A lysine stands out at this site on adenosylmethionine decarboxylase from Alphaproteobacteria, bringing positive charge to a surface of nonpolar patches and acidic side chains. An 88-residue minibinder meets this target with its second and third helices.

Target: MQTNASHGEWAGLHLLIDFWDADNTDSLELCSAALRAAAEACGSTLLDLSIRKYGELGGVSGVGLLAESHISIHTWSEYRRASCDVYVCGQCDPYMCVPVLKKLFNTDRMKLTEIKRMLEFKA

Starting binder: GKSLKEEAEEILEEVEEHIDEMEEEVEELGEEVEDYASLKKDVARARKFREEFAEDIEKMPPEEALMDARIFSYIIYEALEMVKRRRQ

Predicted complex (target, then binder):
């Protein structure tokens, strides 16, 4: 029997994750592989991945469409920085994406901001 | 049974085999493929990460070492599969 507060009260969980001193920010293939791995780690289903690299030295921008919402990545290769966000609902755990992305970028200089979405409306 | 760090080390040995396979797949694509240089760079990066990780294992908590090895292994597996698909 399924009874689940997630069906009646909420709220996706949105993680904003920034990386500094990041490696691999110019690799289309490694970033793509990591997004696929992150979707698997958080228990989501990757429906589609749209990802692009700007030139050989440019950054990577990508969005993975998940059955449960999305994961995105934008890198600034010149500055060795990356900005990611993971928005999921249901039974997925977006925190499981964090170690995957952290391993891709190979850095401890990370900032994570958690935002609970679609909570009670207050004007 | 095996300790968690022994499992992590075994995973890293398997990763080395996958990196070797990835290198072979990139070489088979050939220098005329537009992304050849970028793919060669990815292979070198994967190999360097594996070497650095193998050195760091002794300093890591055992559970972290195993989790990180599994994560790294999956990233490399996905990268290898993507290279294979470029030939199709």
């Amino acid at each position: 029997m399924q009874t689940n507060a997630s069906h009646g009260e909420w709220a996706g969980l949105h993680l904003l994750i920034d990386f500094w001193d990041a490696d691999n920010t110019d690799s289309l293939e490694l970033c793509s592989a990591a997004l696929r791995a992150a979707a698997e780690a958080c228990g989501s289903t990757l429906l589609d991945l749209s990802i692009r690299k700007y030139g050989e030295l440019g950054g990577v921008s990508g969005v993975g469409l998940l059955a449960e919402s999305h994961i995105s990545i934008h890198t600034w290769s010149e500055y060795r920085r990356a900005s990611c966000d993971v928005y999921v609902c249901g039974q997925c755990d977006p925190y499981m994406c964090v170690p995957v992305l952290k391993k891709l970028f190979n850095t401890d200089r990370m900032k994570l901001t958690e935002i609970k979405r679609m909570l009670e409306f207050k004007a | 049974g095996k300790s968690l760090k022994e499992e992590a080390e075994e995973i890293l040995e398997e990763v080395e085999e996958h990196i070797d396979e990835m290198e072979e797949e990139v070489e088979e694509l050939g220098e005329e493929v537009e992304d050849y240089a970028s793919l060669k760079k990815d292979v070198a990066r994967a190999r360097k990460f594996r070497e650095e990780f193998a050195e760091d294992i002794e300093k890591m908590p055992p559970e972290e070492a195993l989790m990180d090895a599994r994560i790294f292994s999956y990233i490399i597996y996905e990268a290898l599969e993507m290279v294979k698909r470029r030939r199709q």

All structures and binding effects here are model predictions, and experiments might show otherwise. Each mutant is built on and compared with the template, the best binder so far.

How does D42N rate: does it help, hurt or leave binding unchanged?

Result: It is predicted to hurt. On helix 2, D42 hydrogen-bonds to target S27 and rests against L30. Asparagine keeps that bond and adds one to target E29, but leaves L30. These contacts do not clearly explain the loss.

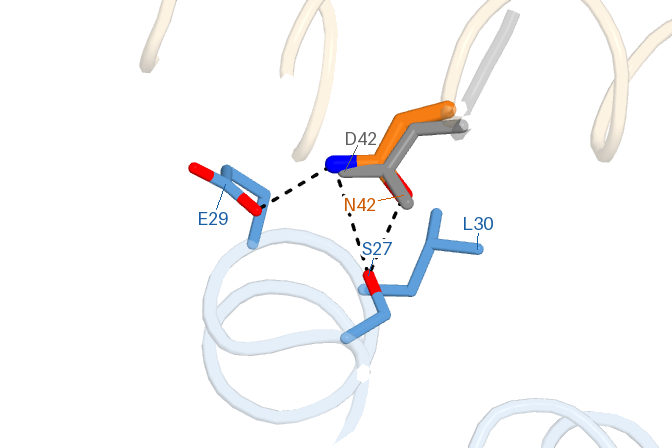
D42N beside target S27, E29 and L30, with the old side chain gray, the new one orange and target residues blue. The close-ups each come from a single predicted structure, whose polar contacts are dashed; the text follows the consensus of the predictions, so the two can differ.

Would D68N bind more weakly than the template, or more strongly?

Result: More weakly, by prediction. D68 on helix 3 lies against target K103. Removing its negative charge may cost an attraction to the lysine, but the mutant cannot be placed reliably, so its contacts are unknown.

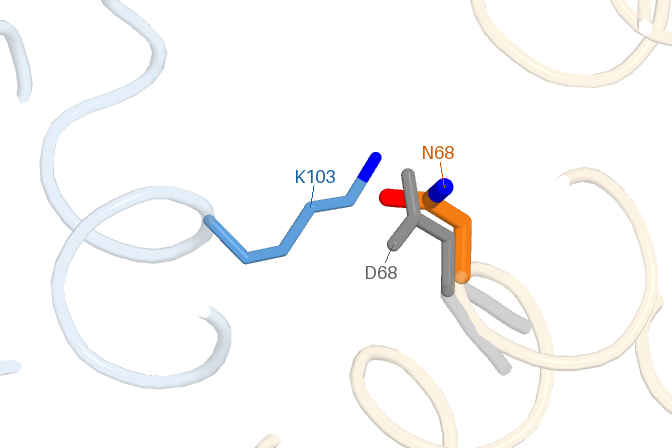
D68N with target K103.

Should F49I be considered a gain in binding?

Result: No, predicted binding is about the same. F49 on helix 2 leans on target N106, whereas isoleucine only grazes N24 and K103. Binder F53 and F72 meet K103 as D68 leaves it, and binder R45 reaches target L30, perhaps compensating.

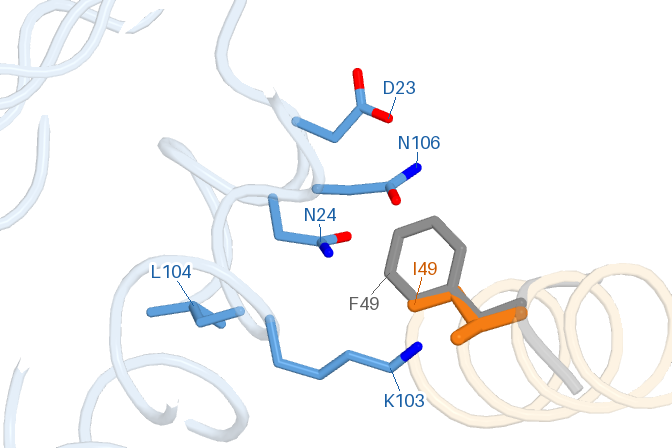
F49I among target D23, N24, K103, L104 and N106.

Does Y74H help, hurt or make no difference?

Result: It helps greatly in the prediction and becomes the template. On helix 3, tyrosine simply rests against target E40. Histidine keeps that contact, hydrogen-bonds to E40 and also touches A37. The shorter ring probably sets its donor where the carboxylate can use it.

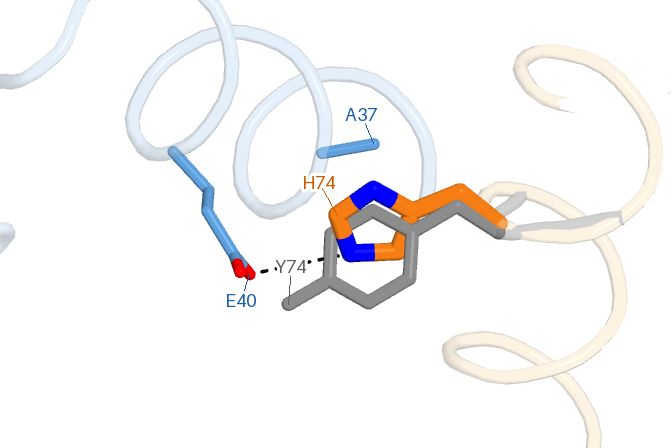
Y74H with target A37 and E40.

Would D68S with H74Q bind more weakly or more strongly?

Result: More weakly, the prediction says. In this template, D68 forms a salt bridge with target K103, which serine scarcely reaches. Glutamine at 74 retains target A37 but loses E40 and its hydrogen bond. Either loss could matter, and the pair cannot separate them.

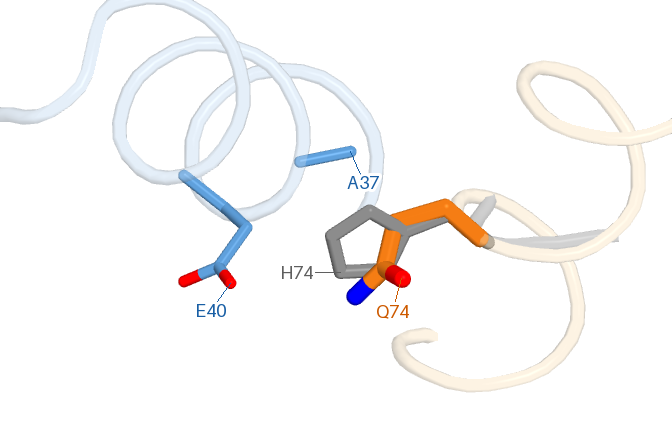
H74Q, one of the paired edits, with target A37 and E40.

Does E78Q count as a gain in binding?

Result: No, it is predicted to lose binding. E78 on helix 3 lies against target A33 and R36, close to the like charge of E40. Glutamine keeps both contacts, adds A37 and hydrogen-bonds to E40. However, binder L39 slips off target E29, and D42 off L30. Those shifts, or weaker attraction to R36, may outweigh the relieved repulsion.

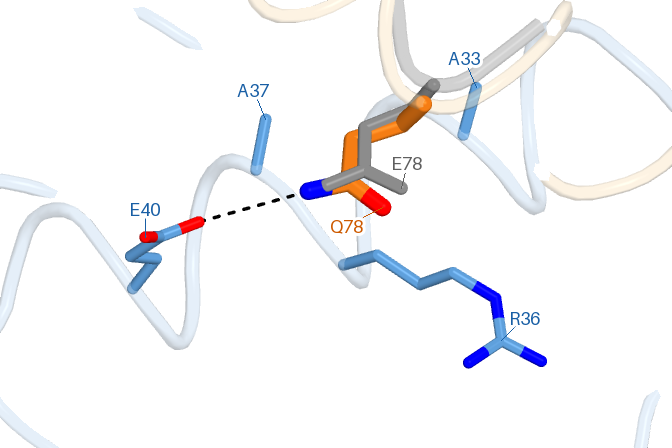
E78Q among target A33, R36, A37 and E40.

How does D42G rate: helpful, harmful or neutral?

Result: Neutral, as modelled. Glycine gives up target S27 and L30, hardly brushing E29. Elsewhere, binder R45 takes up L30, S38 hydrogen-bonds to target E29, and K41 switches its salt bridge from target D26 to E56. The aspartate thus seems dispensable when neighbors compensate, although asparagine fares worse.

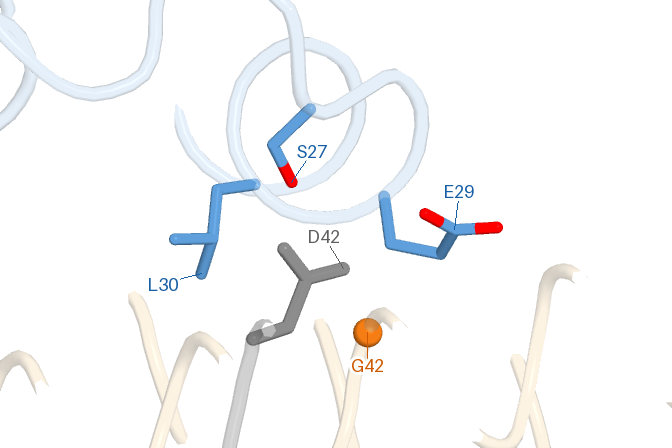
D42G with target S27, E29 and L30.

Would F72W bind more weakly or more strongly than the template?

Result: Probably neither; the predictions are roughly equal. Both rings on helix 3 lie against target K103, and the larger one finds no additional partner.

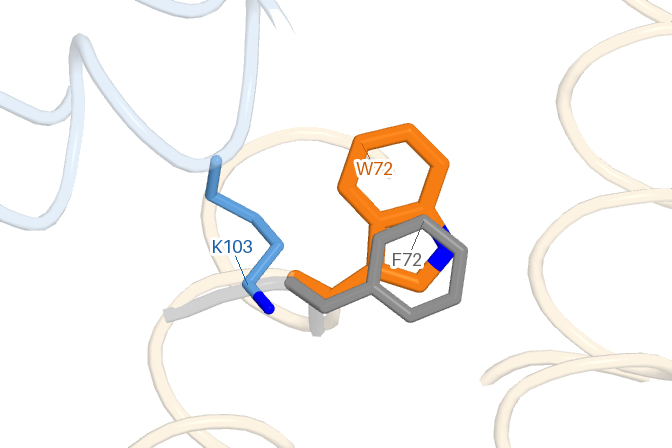
F72W with target K103.

Should M82K be considered a gain in binding?

Result: No, it brings a large predicted loss. M82, late in helix 3, fits against target E29, S32 and A33. Lysine forms a salt bridge with E29 and a hydrogen bond with S32 but abandons A33, while binder I75 loses target K103. Exposed polar bonds compete with water and likely cannot replace methionine's nonpolar fit.

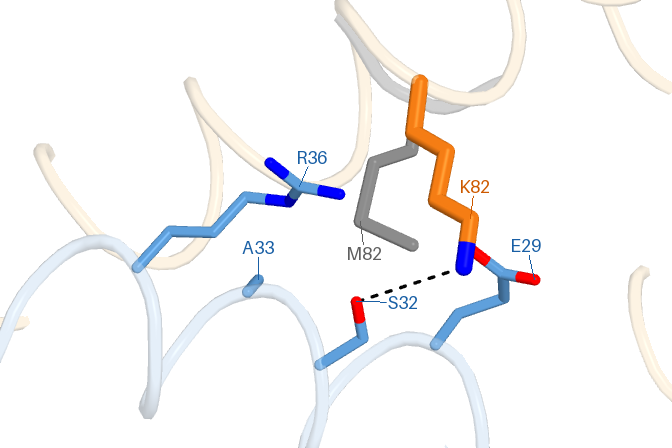
M82K among target E29, S32, A33 and R36.

Does F72Y help, hurt or change little?

Result: Predicted binding changes little. Tyrosine meets target K103 just as phenylalanine and tryptophan do, and its hydroxyl adds no bond. The lysine appears to accept any of these rings.

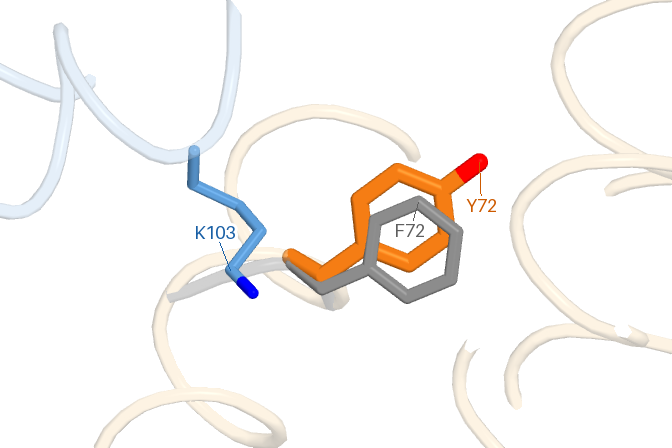
F72Y with target K103.

Would I75Q bind more weakly or more strongly?

Result: Far more weakly, by prediction. I75 on helix 3 nestles against target A34, V100 and K103. A polar amide is probably ill suited to this largely nonpolar patch, though the mutant's position on the target is too uncertain to read new contacts.

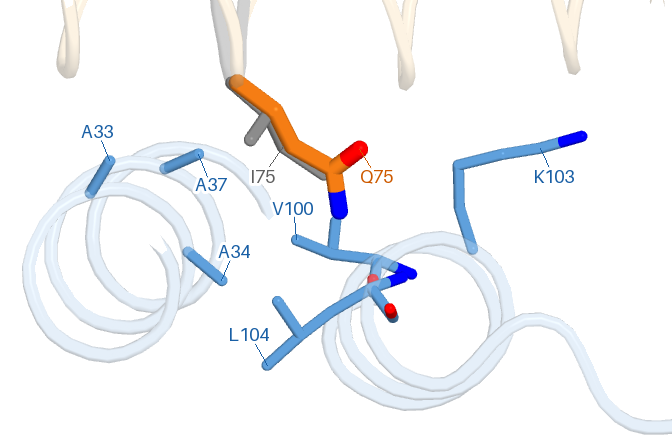
I75Q laid onto the template's pose, among target A33, A34, A37, V100, K103 and L104.

Does F49L count as a gain in binding?

Result: Yes, it gains predicted binding and becomes the template. F49 here touches target K103 and N106, and leucine keeps only N106. Binder R45, however, now settles against target S27 and L30 and hydrogen-bonds to S27. Leucine may let helix 2 seat better. Shape seems to matter, since the equally sized isoleucine loses N106 and brings no gain.

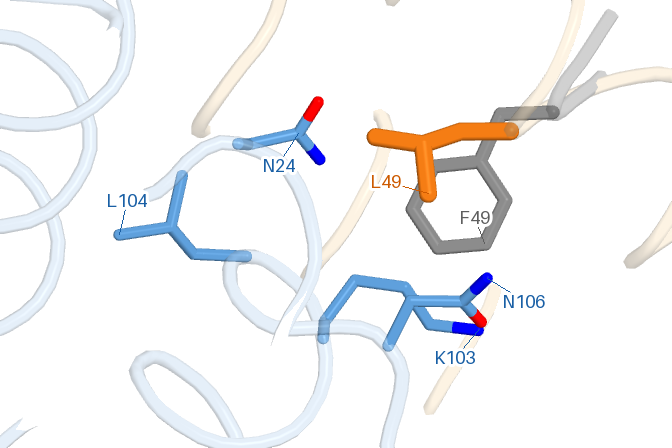
F49L among target N24, K103, L104 and N106.

How does A79L rate: helpful, harmful or neutral?

Result: Neutral in the prediction. A79 on helix 3 only skims target L30 and A33. Leucine reaches E29 and L30, but binder D42 loses L30, so the added bulk may merely trade contacts.

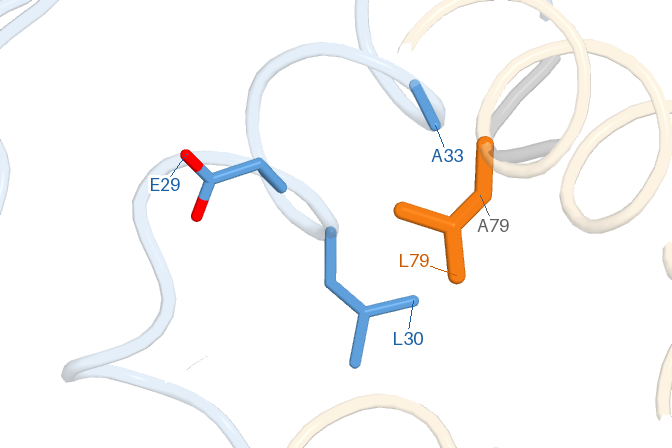
A79L with target E29, L30 and A33.

Would R45V with E52A bind more weakly or more strongly?

Result: Much more weakly, as computed. On helix 2, R45 stretches across target N24, S27 and L30, with a salt bridge to D26 and a hydrogen bond to S27. Valine only grazes N24 and L30. Alanine at 52 removes repulsion from target D23 but also a hydrogen bond to N106. The arginine's lost network is a plausible cause, though neither edit is tested alone.

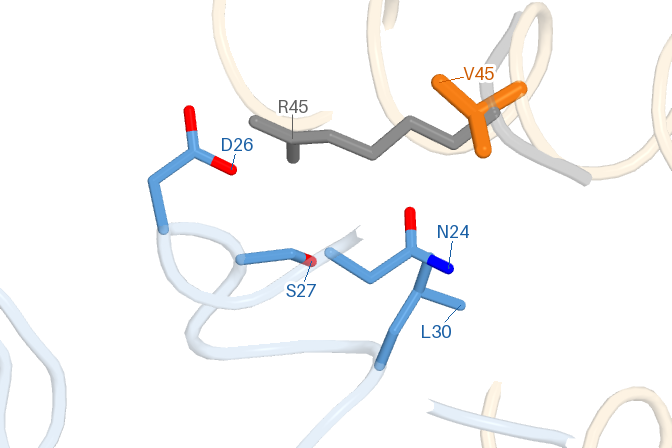
R45V, one of the paired edits, with target N24, D26, S27 and L30.

Should A79V be considered a gain in binding?

Result: No, predicted binding stays about level. Valine makes firmer contact with target L30 than alanine does. As with leucine, filling this space seems to offer little.

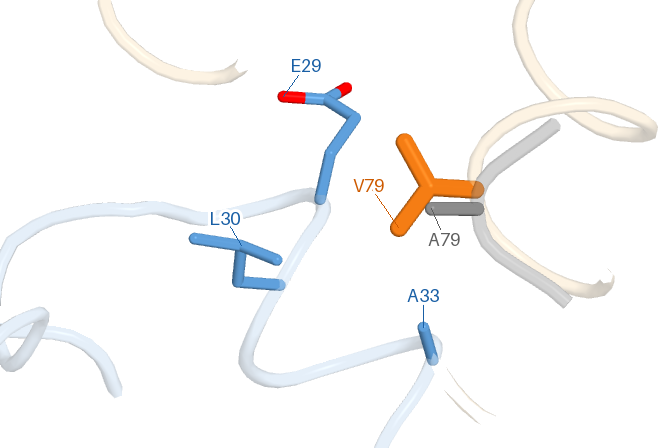
A79V with target E29, L30 and A33.

Does E52D with I71V help, hurt or make no difference?

Result: The pair is predicted to help and becomes the template. Aspartate at 52 keeps the hydrogen bond to target N106 and stays near D23. Valine at 71, on helix 3, keeps target P99, V100 and K103. Meanwhile, binder K48 gains a salt bridge with target D23, and M67 meets P99. Shorter side chains may allow a closer fit, but neither edit can be credited separately.

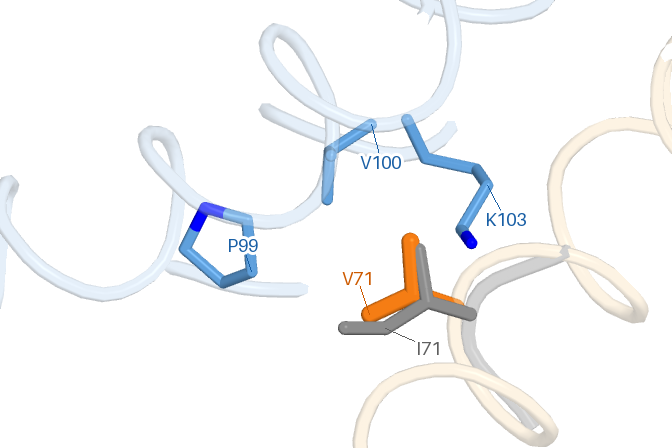
I71V, one of the paired edits, with target P99, V100 and K103.

The best design carries Y74H, F49L, E52D and I71V. It is predicted to bind far better than the starting binder, with a confidently modelled interface.

Final binder: GKSLKEEAEEILEEVEEHIDEMEEEVEELGEEVEDYASLKKDVARARKLREDFAEDIEKMPPEEALMDARVFSHIIYEALEMVKRRRQ

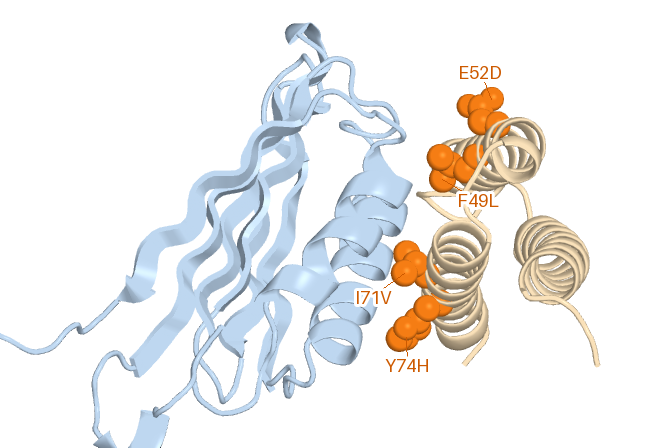
The final complex, with the target pale blue, the binder pale orange and side chains that differ from the start as orange spheres.

For this target, the predictions favor nonpolar side chains on helix 3: I75 against target V100 and K103, and M82 against target E29, S32 and A33. Around them, they favor histidine at 74 to hydrogen-bond with target E40, and acids at 68 and 78 near target K103 and R36. On helix 2, they favor leucine at 49 and, on the evidence of paired edits, a long, positive R45 reaching target D26, plus D52 together with V71 on helix 3.

Binder position 72 tolerates different aromatic rings, 79 tolerates larger aliphatic side chains, and 42 accepts glycine. The predictions argue against amides at 42, 68, 75 and 78, and against lysine at 82, where new polar bonds appear not to repay the loss of nonpolar contact.